User: The target is a DUF3224 domain-containing protein from Actinomycetes.

Target sequence: MNETHRATGSIESKSWEQSDFAGGDGPALAVAKGSDLYRGGIEGEAEWQGLTCTAADGSGSFDSLQRTRCTLGGRTGSFVLRMTGTFEATGDSRADWSVVPGSGTGELAGLAGSGGYESTAGTHTYTLTYHFE

Starting nanobody, numbered sequentially: QVQLVESGGGLVQAGGSLRLSCAASGRTVRDLTMGWFRQAPGKERDIVAAIRARSDATYYADSVKGRFTISRDNAKNTVYLQMNSLKPEDTAVYYCNAYPGLFVTDSASASWGQGTQVTVSS

Folding the sequences together gives this model.
């Protein structure tokens, strides 16, 4: 019997780095990485790395992987999220994510799920709907 | 459109400190990815530090980590660069900039200030 659970909360970005690549005409490409703090249903720290494609007006898209080391629903371990998302010239952004199959460690072994985040002025919140296989 | 005015540059002895200010108008600094770049004579303009829109996430070049601190005061609409333990190698014109969106790019969308000279004597 697969029970479905939901975790919600907030994300605080702590640091980032980026390196441009494949310069030329058209949108800017970069490898970006950083770290975030998760609060709420997920309590822990995350490190991510991805690829960004940024238009001249500052809007763009990204694809990334994130490892989160955390407590989730009383279970301690780590897991990997695959993300895709967009951002606006205003700084507003959103992403969809899914748990990479087989990535859960410790008490999170068997973790599966999906969700995403949304960032607007003054808020950076997420949802993960999950279960254990 | 955002306008940026830098201040706080000057002459200082090695080991000293300076605080640069970048006052913005036209846009709220909370909503901009803001940065400091520097250009030494005969060199390319290099990133020094940046602070991301909508957060306190920061970036520092390796050469300044532990010595420089970028910060933002939303009430004053101003970004600061605190420069401690200054070295002659830090001598440059320092430029404040602002980018739309979440990432620093080489794109023409960036808004730049006119620069402020920092000279560090040995």
């Amino acid at each position: 019997m697969n029970e479905t659970h939901r975790a919600t909360g907030s994300i605080e970005s702590k640091s980032w780095e980026q390196s441009d690549f494949a310069g030329g005409d058209g949108p800017a490409l970069a490898v970006a990485k950083g770290s975030d703090l998760y609060r709420g249903g997920i309590e822990g720290e995350a490190e991510w790395q991805g690829l960004t494609c940024t238009a001249a007006d500052g809007s763009g898209s990204f694809d990334s992987l994130q490892r989160t080391r955390c407590t989730l629903g009383g279970r301690t371990g780590s897991f990997v999220l695959r993300m895709t998302g967009t951002f606006e010239a205003t700084g507003d952004s959103r992403a969809d994510w899914s748990v990479v199959p087989g990535s859960g460690t410790g008490e999170l072994a068997g973790l599966a799920g999906s969700g995403g985040y949304e960032s607007t002025a003054g808020t950076h919140t997420y949802t993960l709907t999950y279960h254990f296989e | 459109q955002v306008q940026l005015v830098e201040s706080g540059g000057g002459l200082v002895q090695a080991g000293g400190s300076l605080r640069l200010s970048c006052a913005a108008s036209g846009r709220t600094v909370r909503d901009l990815t803001m940065g400091w770049f520097r250009q030494a004579p005969g060199k390319e303009r290099d990133i020094v530090a940046a602070i991301r829109a909508r957060s306190d996430a920061t970036y520092y070049a390796d050469s300044v980590k532990g010595r420089f601190t970028i910060s933002r005061d939303n009430a004053k609409n101003t970004v600061y660069l605190q420069m401690n333990s200054l070295k002659p190698e830090d001598t440059a014109v320092y430029y404040c900039n602002a980018y739309p969106g979440l990432f620093v790019t080489d794109s023409a969308s960036a808004s730049w200030g006119q620069g402020t000279q920092v000279t560090v004597s040995s």

Advisor: Every structure and effect on binding here comes from predicting and scoring complexes, not from measurement.

User: What do R52→K and F103→Y do to the nanobody?

Advisor: R52 in CDR2 rests on target W16, while F103 in CDR3 touches target W16, Q18, T52 and F87. The variant ranks level with its parent, which stays. Both replacements keep those contacts, suggesting that conservative changes fit here.

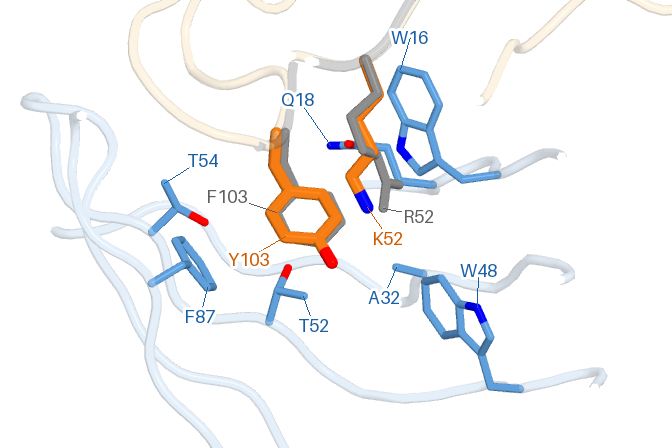
R52→K and F103→Y near target W16, Q18 and F87, with old side chains gray, new ones orange and target residues blue. Each close-up shows one of several predicted models, with close polar atoms joined by dashes; the text counts only contacts that most of the models share.

User: What about R54→L, P100→S and L102→I?

Advisor: R54 in CDR2 hydrogen-bonds to the target's T90 backbone, pairs with D92 and touches A121. In CDR3, P100 meets target D57, and L102 meets target F87 and G91. This ranks worse and is dropped. Its placement is uncertain, so contacts cannot explain why.

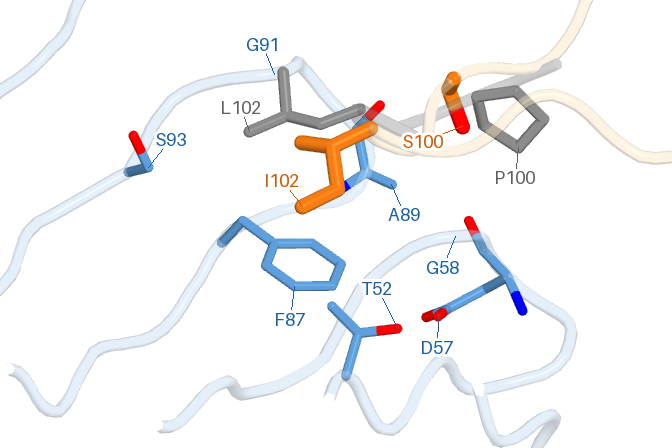
P100→S and L102→I, overlaid on the parent's pose, near target D57, F87 and G91.

User: And R52→Y, Y59→W and L102→Y?

Advisor: R52 and its CDR2 neighbour Y59 share target W16, Y59 also reaches target E17, and L102 lies against target F87 and G91. The trio scores below the parent. No reliable arrangement emerges; the added rings may crowd the interface.

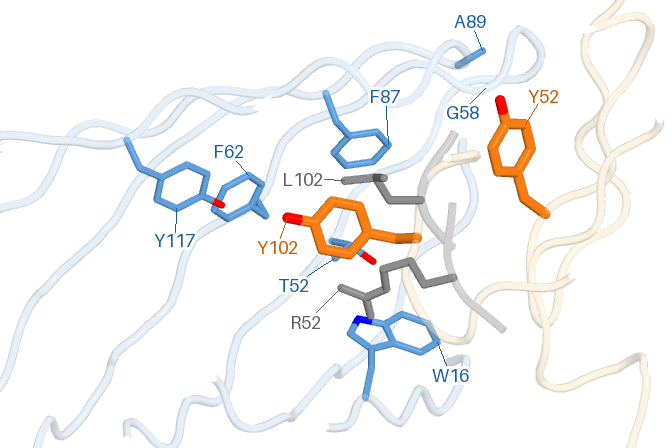
R52→Y and L102→Y with target W16 and F87.

User: How do R30→S and V104→F fare?

Advisor: R30 in CDR1 has no steady contact, and the backbone of V104 in CDR3 hydrogen-bonds to target Q18. The pair ranks better and becomes the parent. F104 keeps that bond and lays its ring against target W16 and Q18. Since S30 makes no steady contact either, added packing is the likelier cause, though neither mutation is tested alone.

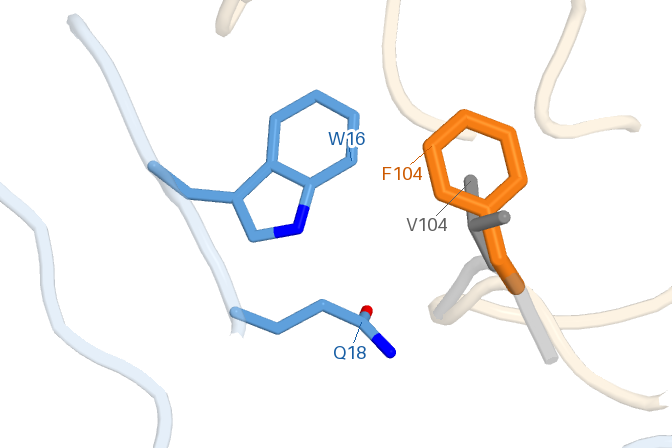
V104→F beside target W16 and Q18.

User: What happens with G101→K and F103→H?

Advisor: G101 in CDR3 bonds backbone to backbone with target A89, and F103 sits among target W16, Q18, T52 and F87. Predicted binding is far worse, with no dependable pose. Glycine may permit a close approach that lysine blocks, and histidine offers less hydrophobic surface than phenylalanine.

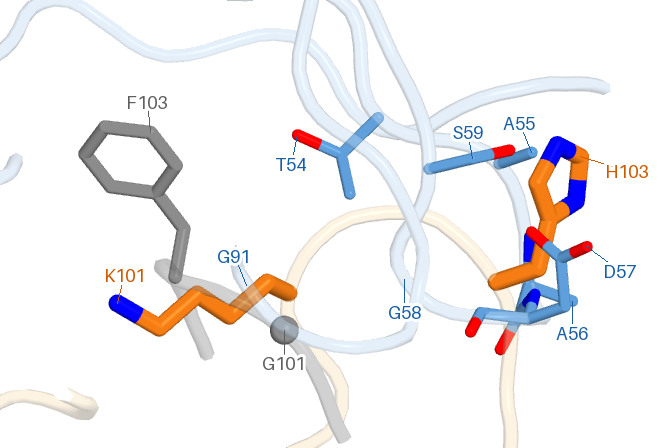
G101→K and F103→H, overlaid on the parent's pose, near target T54, G58 and G91.

User: And R52→Y with L102→F?

Advisor: R52 touches target W16; L102 touches target F87 and G91. This scores far below the parent and cannot be placed reliably. Rings at both positions again fare poorly, perhaps through their rigid bulk, but either could be responsible.

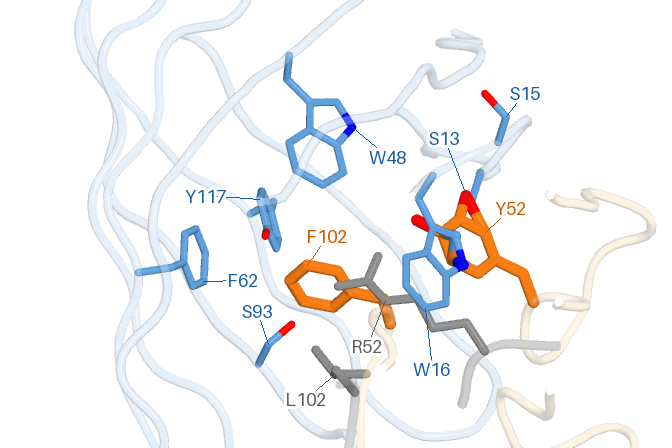
R52→Y and L102→F with target W16, W48 and F62.

User: What about R52→M and P100→H?

Advisor: The old residues contact target W16 and D57, respectively. The variant ranks worse, and its geometry is unclear. Losing arginine's charge or proline's restraint on the loop could matter.

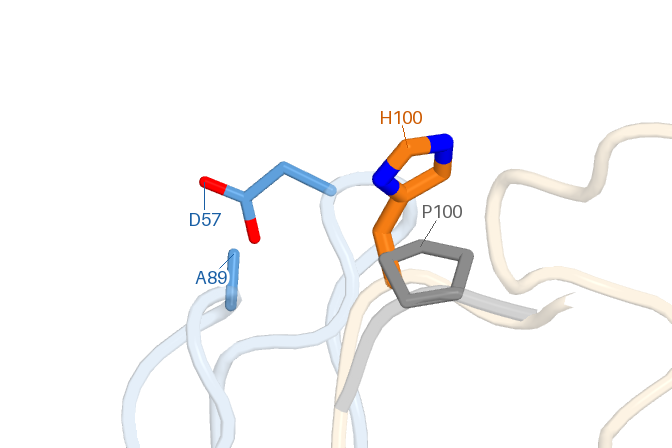
P100→H with target D57 and A89.

User: How about L102→F, F104→V and S109→N?

Advisor: L102 meets target F87 and G91, F104 covers target W16 and Q18, and S109 in CDR3 grazes target A56. The result scores below the parent, without a trustworthy pose. Restoring valine plausibly gives up the packing gained earlier, although the other mutations may contribute.

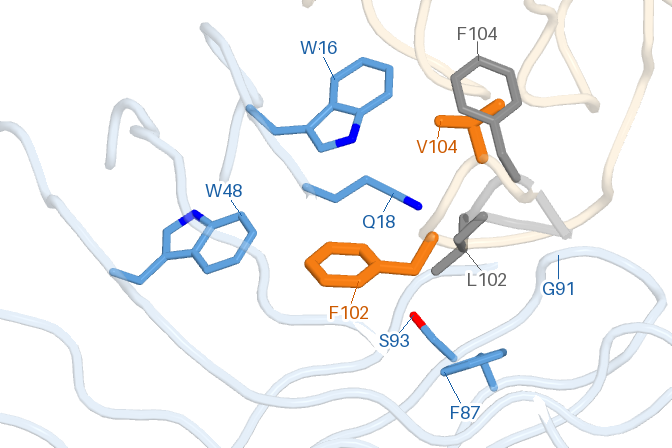
L102→F and F104→V with target W16, Q18 and F87.

User: What do I51→Y, A57→R and T58→F do in CDR2?

Advisor: I51 brushes target W16, A57 rests on target S13 and S15, and T58 shares a backbone hydrogen bond with target K14. This is predicted to bind worse. The new contacts are uncertain, but three larger side chains might disturb the fit along that target strand.

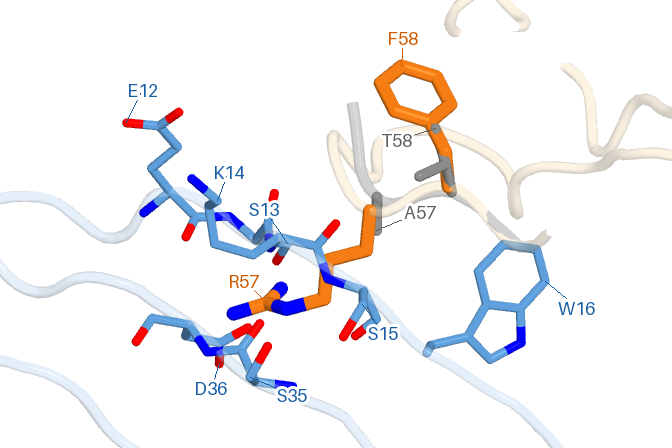
A57→R and T58→F, overlaid on the parent's pose, near target S13, K14 and S15.

User: And R54→S with S109→G?

Advisor: R54 bonds to the target's T90 backbone, touches G91 and A121, and forms a salt bridge with D92; S109 skims target A56. The ranking hardly moves, so the parent stays. S54 keeps the target T90 and G91 contacts, and G109 still skims target A56. The salt bridge appears dispensable, perhaps because water competes for those charges.

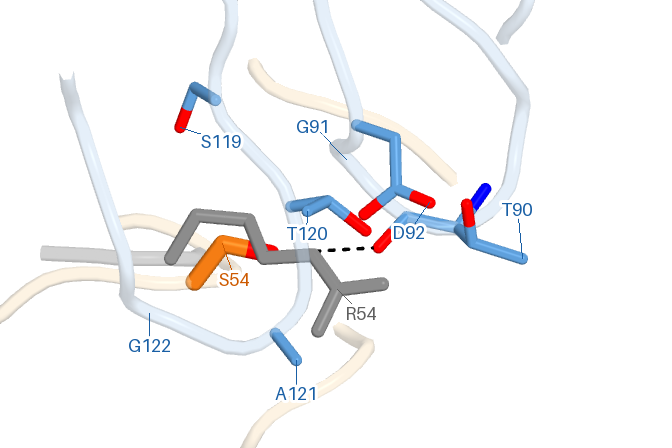
R54→S near target T90, G91, D92 and A121.

User: What about G101→K with S109→H?

Advisor: G101 holds the backbone bond to target A89, while S109 only just reaches target A56. This ranks far worse, with no settled placement. Lysine at 101 now features in two large losses, casting suspicion on it.

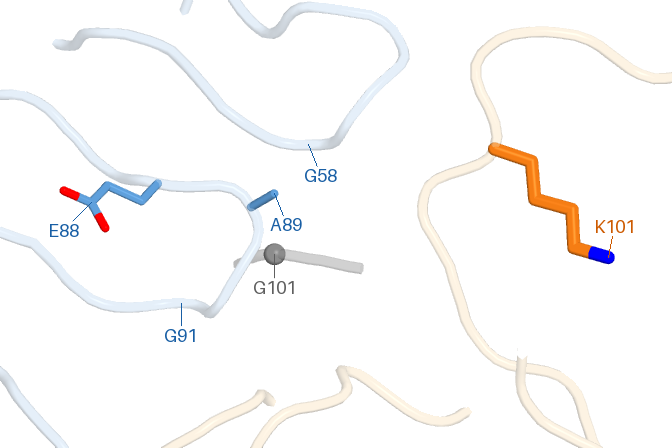
G101→K, overlaid on the parent's pose, near target E88 and A89.

User: How do A57→H and Y59→V fare?

Advisor: A57 contacts target S13 and S15, and Y59 spans target W16 and E17. The pair scores far below the parent. The pose is doubtful, but valine may be too short to replace the ring, and histidine may fit the strand poorly.

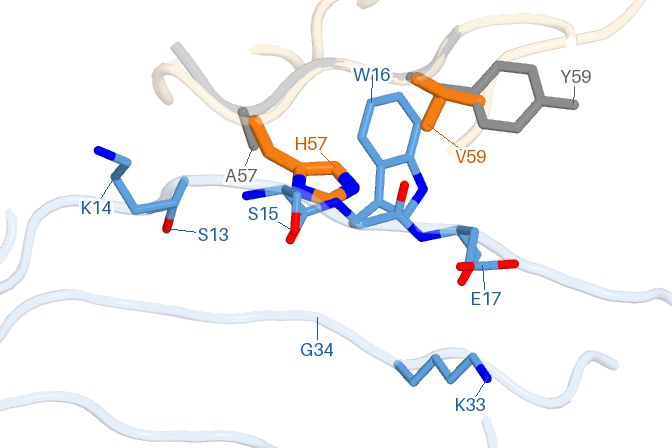
A57→H and Y59→V, overlaid on the parent's pose, near target S15, W16 and E17.

User: And Y59→F with G101→N?

Advisor: Y59 leans on target W16 and E17, and G101 bonds to target A89. Predicted binding is far worse, and the contacts are unresolved. Phenylalanine preserves the ring, so losing glycine seems the likelier cause, though tyrosine's hydroxyl could also count.

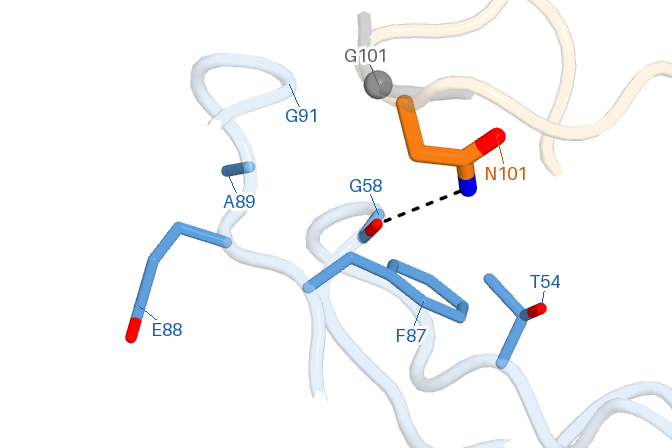
G101→N with target F87, E88 and A89.

User: What happens with D56→W and F104→L?

Advisor: D56 in CDR2 lightly touches target S13 and K14; F104 contacts target W16 and Q18. The variant scores about the same, and the parent stays. W56 remains peripheral. L104 keeps the packing and backbone bond with target Q18 but loses W16, while binder K65 gains a salt bridge to target E17. A ring at 104 therefore seems optional in this combination.

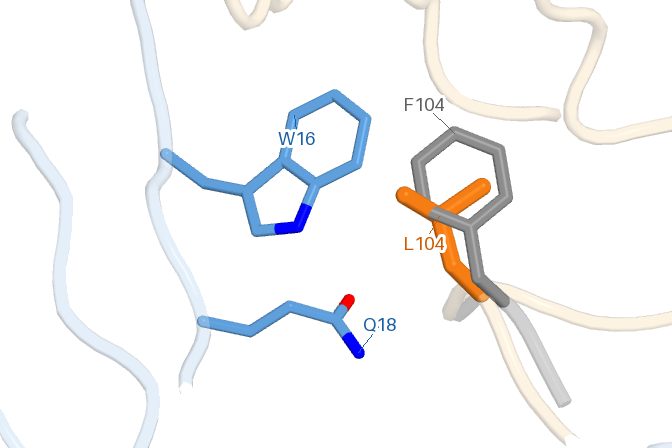
F104→L beside target W16 and Q18.

User: What about I51→P, Y59→E and S109→D?

Advisor: I51 and S109 graze target W16 and A56, respectively, and Y59 lies across target W16 and E17. This round ranks far worse and yields no reliable pose. Proline may distort the binder's strand, and glutamate may repel target E17.

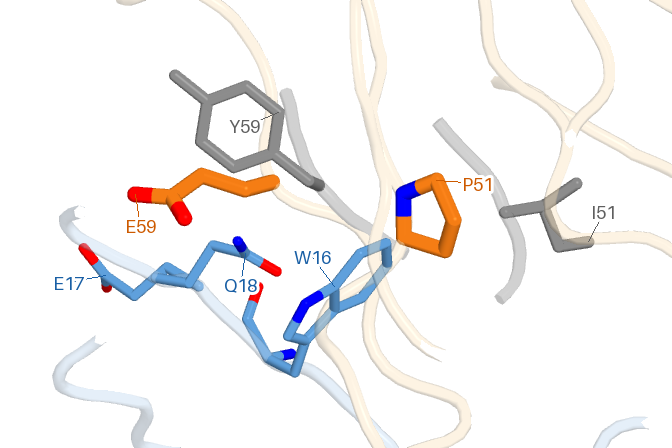
I51→P and Y59→E, overlaid on the parent's pose, near target W16 and E17.

User: And F103→V with T105→D?

Advisor: F103 touches target W16, Q18, T52 and F87, and T105 in CDR3 touches target T54. The pair scores below the parent. V103 reaches only target Q18, and D105 has no steady partner. New polar contacts from binder R52, K65 and Y99 to target S13, E17 and A55 apparently cannot offset the lost packing.

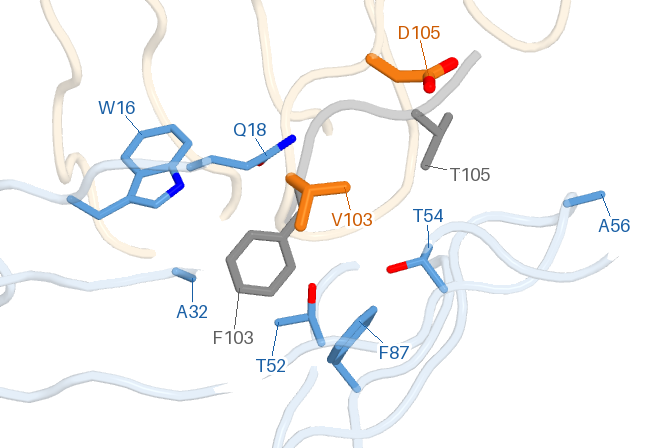
F103→V and T105→D near target W16, Q18, T54 and F87.

User: How about A57→L, F103→W and T105→S?

Advisor: A57 meets target S13 and S15, F103 sits among target W16, Q18, T52 and F87, and T105 meets target T54. This ranks far better and becomes the parent. L57 lies along target K14, S15 and W16, W103 adds target A32 to the old ring's contacts, and S105 has no steady contact.

Elsewhere, binder Y99 gains target T54 and a hydrogen bond to the A55 backbone, and binder K65 pairs with target E17. Binder R54 and L102 lose target G91 and F87, respectively. Fuller hydrophobic coverage of the target's strands probably helps, but no single mutation can take the credit.

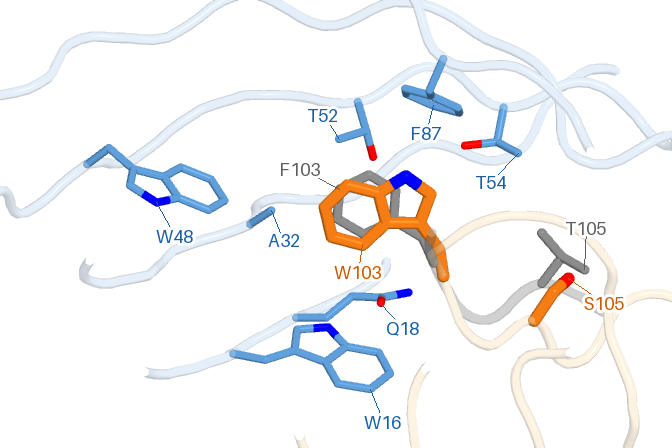
F103→W and T105→S near target W16, A32, T54 and F87.

User: What do L32→Y and Y99→F do?

Advisor: L32 in CDR1 has no steady contact. Y99 in CDR3 touches target T54 and G58 and bonds to the A55 backbone. The pair scores far above the parent and is kept. F99 loses that bond but adds target A56, which binder S109 stops packing against. Binder L57 gains target S13, and L102 regains target F87.

A less polar ring may sit better against this target loop. Y32 has no steady target contact, but could help by supporting the binder's loops; the two effects cannot be separated.

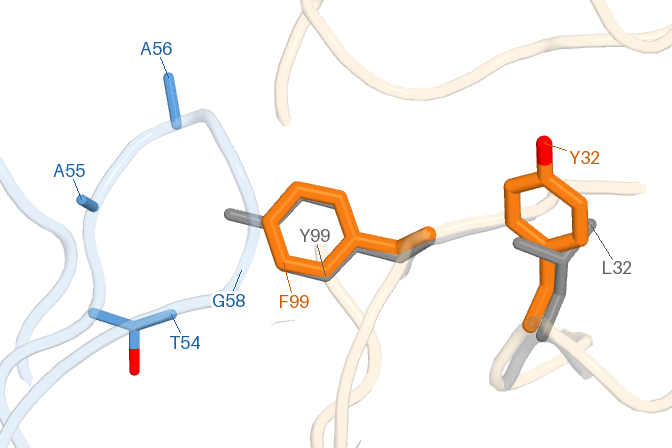
L32→Y and Y99→F with target T54, A55, A56 and G58.

User: Which design ranks best overall?

Advisor: The one carrying R30→S, L32→Y, A57→L, Y99→F, F103→W, V104→F and T105→S. It is predicted to bind far better than the start, with a confidently modelled interface.

Its sequence: QVQLVESGGGLVQAGGSLRLSCAASGRTVSDYTMGWFRQAPGKERDIVAAIRARSDLTYYADSVKGRFTISRDNAKNTVYLQMNSLKPEDTAVYYCNAFPGLWFSDSASASWGQGTQVTVSS

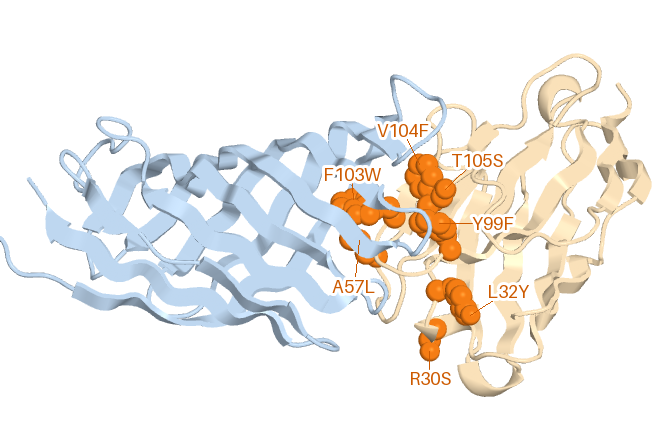
The final complex, with the target pale blue, the binder pale orange and mutated side chains as orange spheres.

User: What does this target want from a binder?

Advisor: The predictions favor surrounding target W16, using binder T33, A50, R52, L57, Y59, W103 and F104. They favor a large aromatic at 103, phenylalanine or perhaps leucine at 104, leucine at 57, tyrosine at 59 and a long positive side chain at 52. Nearby, binder L102 covers target F87 and G91, and F99, introduced alongside Y32, covers target T54, A56 and G58. Hydrogen bonds link binder G101, F104 and S109 to target A89, Q18 and A56, and framework K65 pairs with target E17.

The predictions disfavor replacing binder G101, P100 or Y59, shrinking 103, and putting rings at 52 or 102. Each warning comes from combined mutations, so the blame on any one position remains an inference.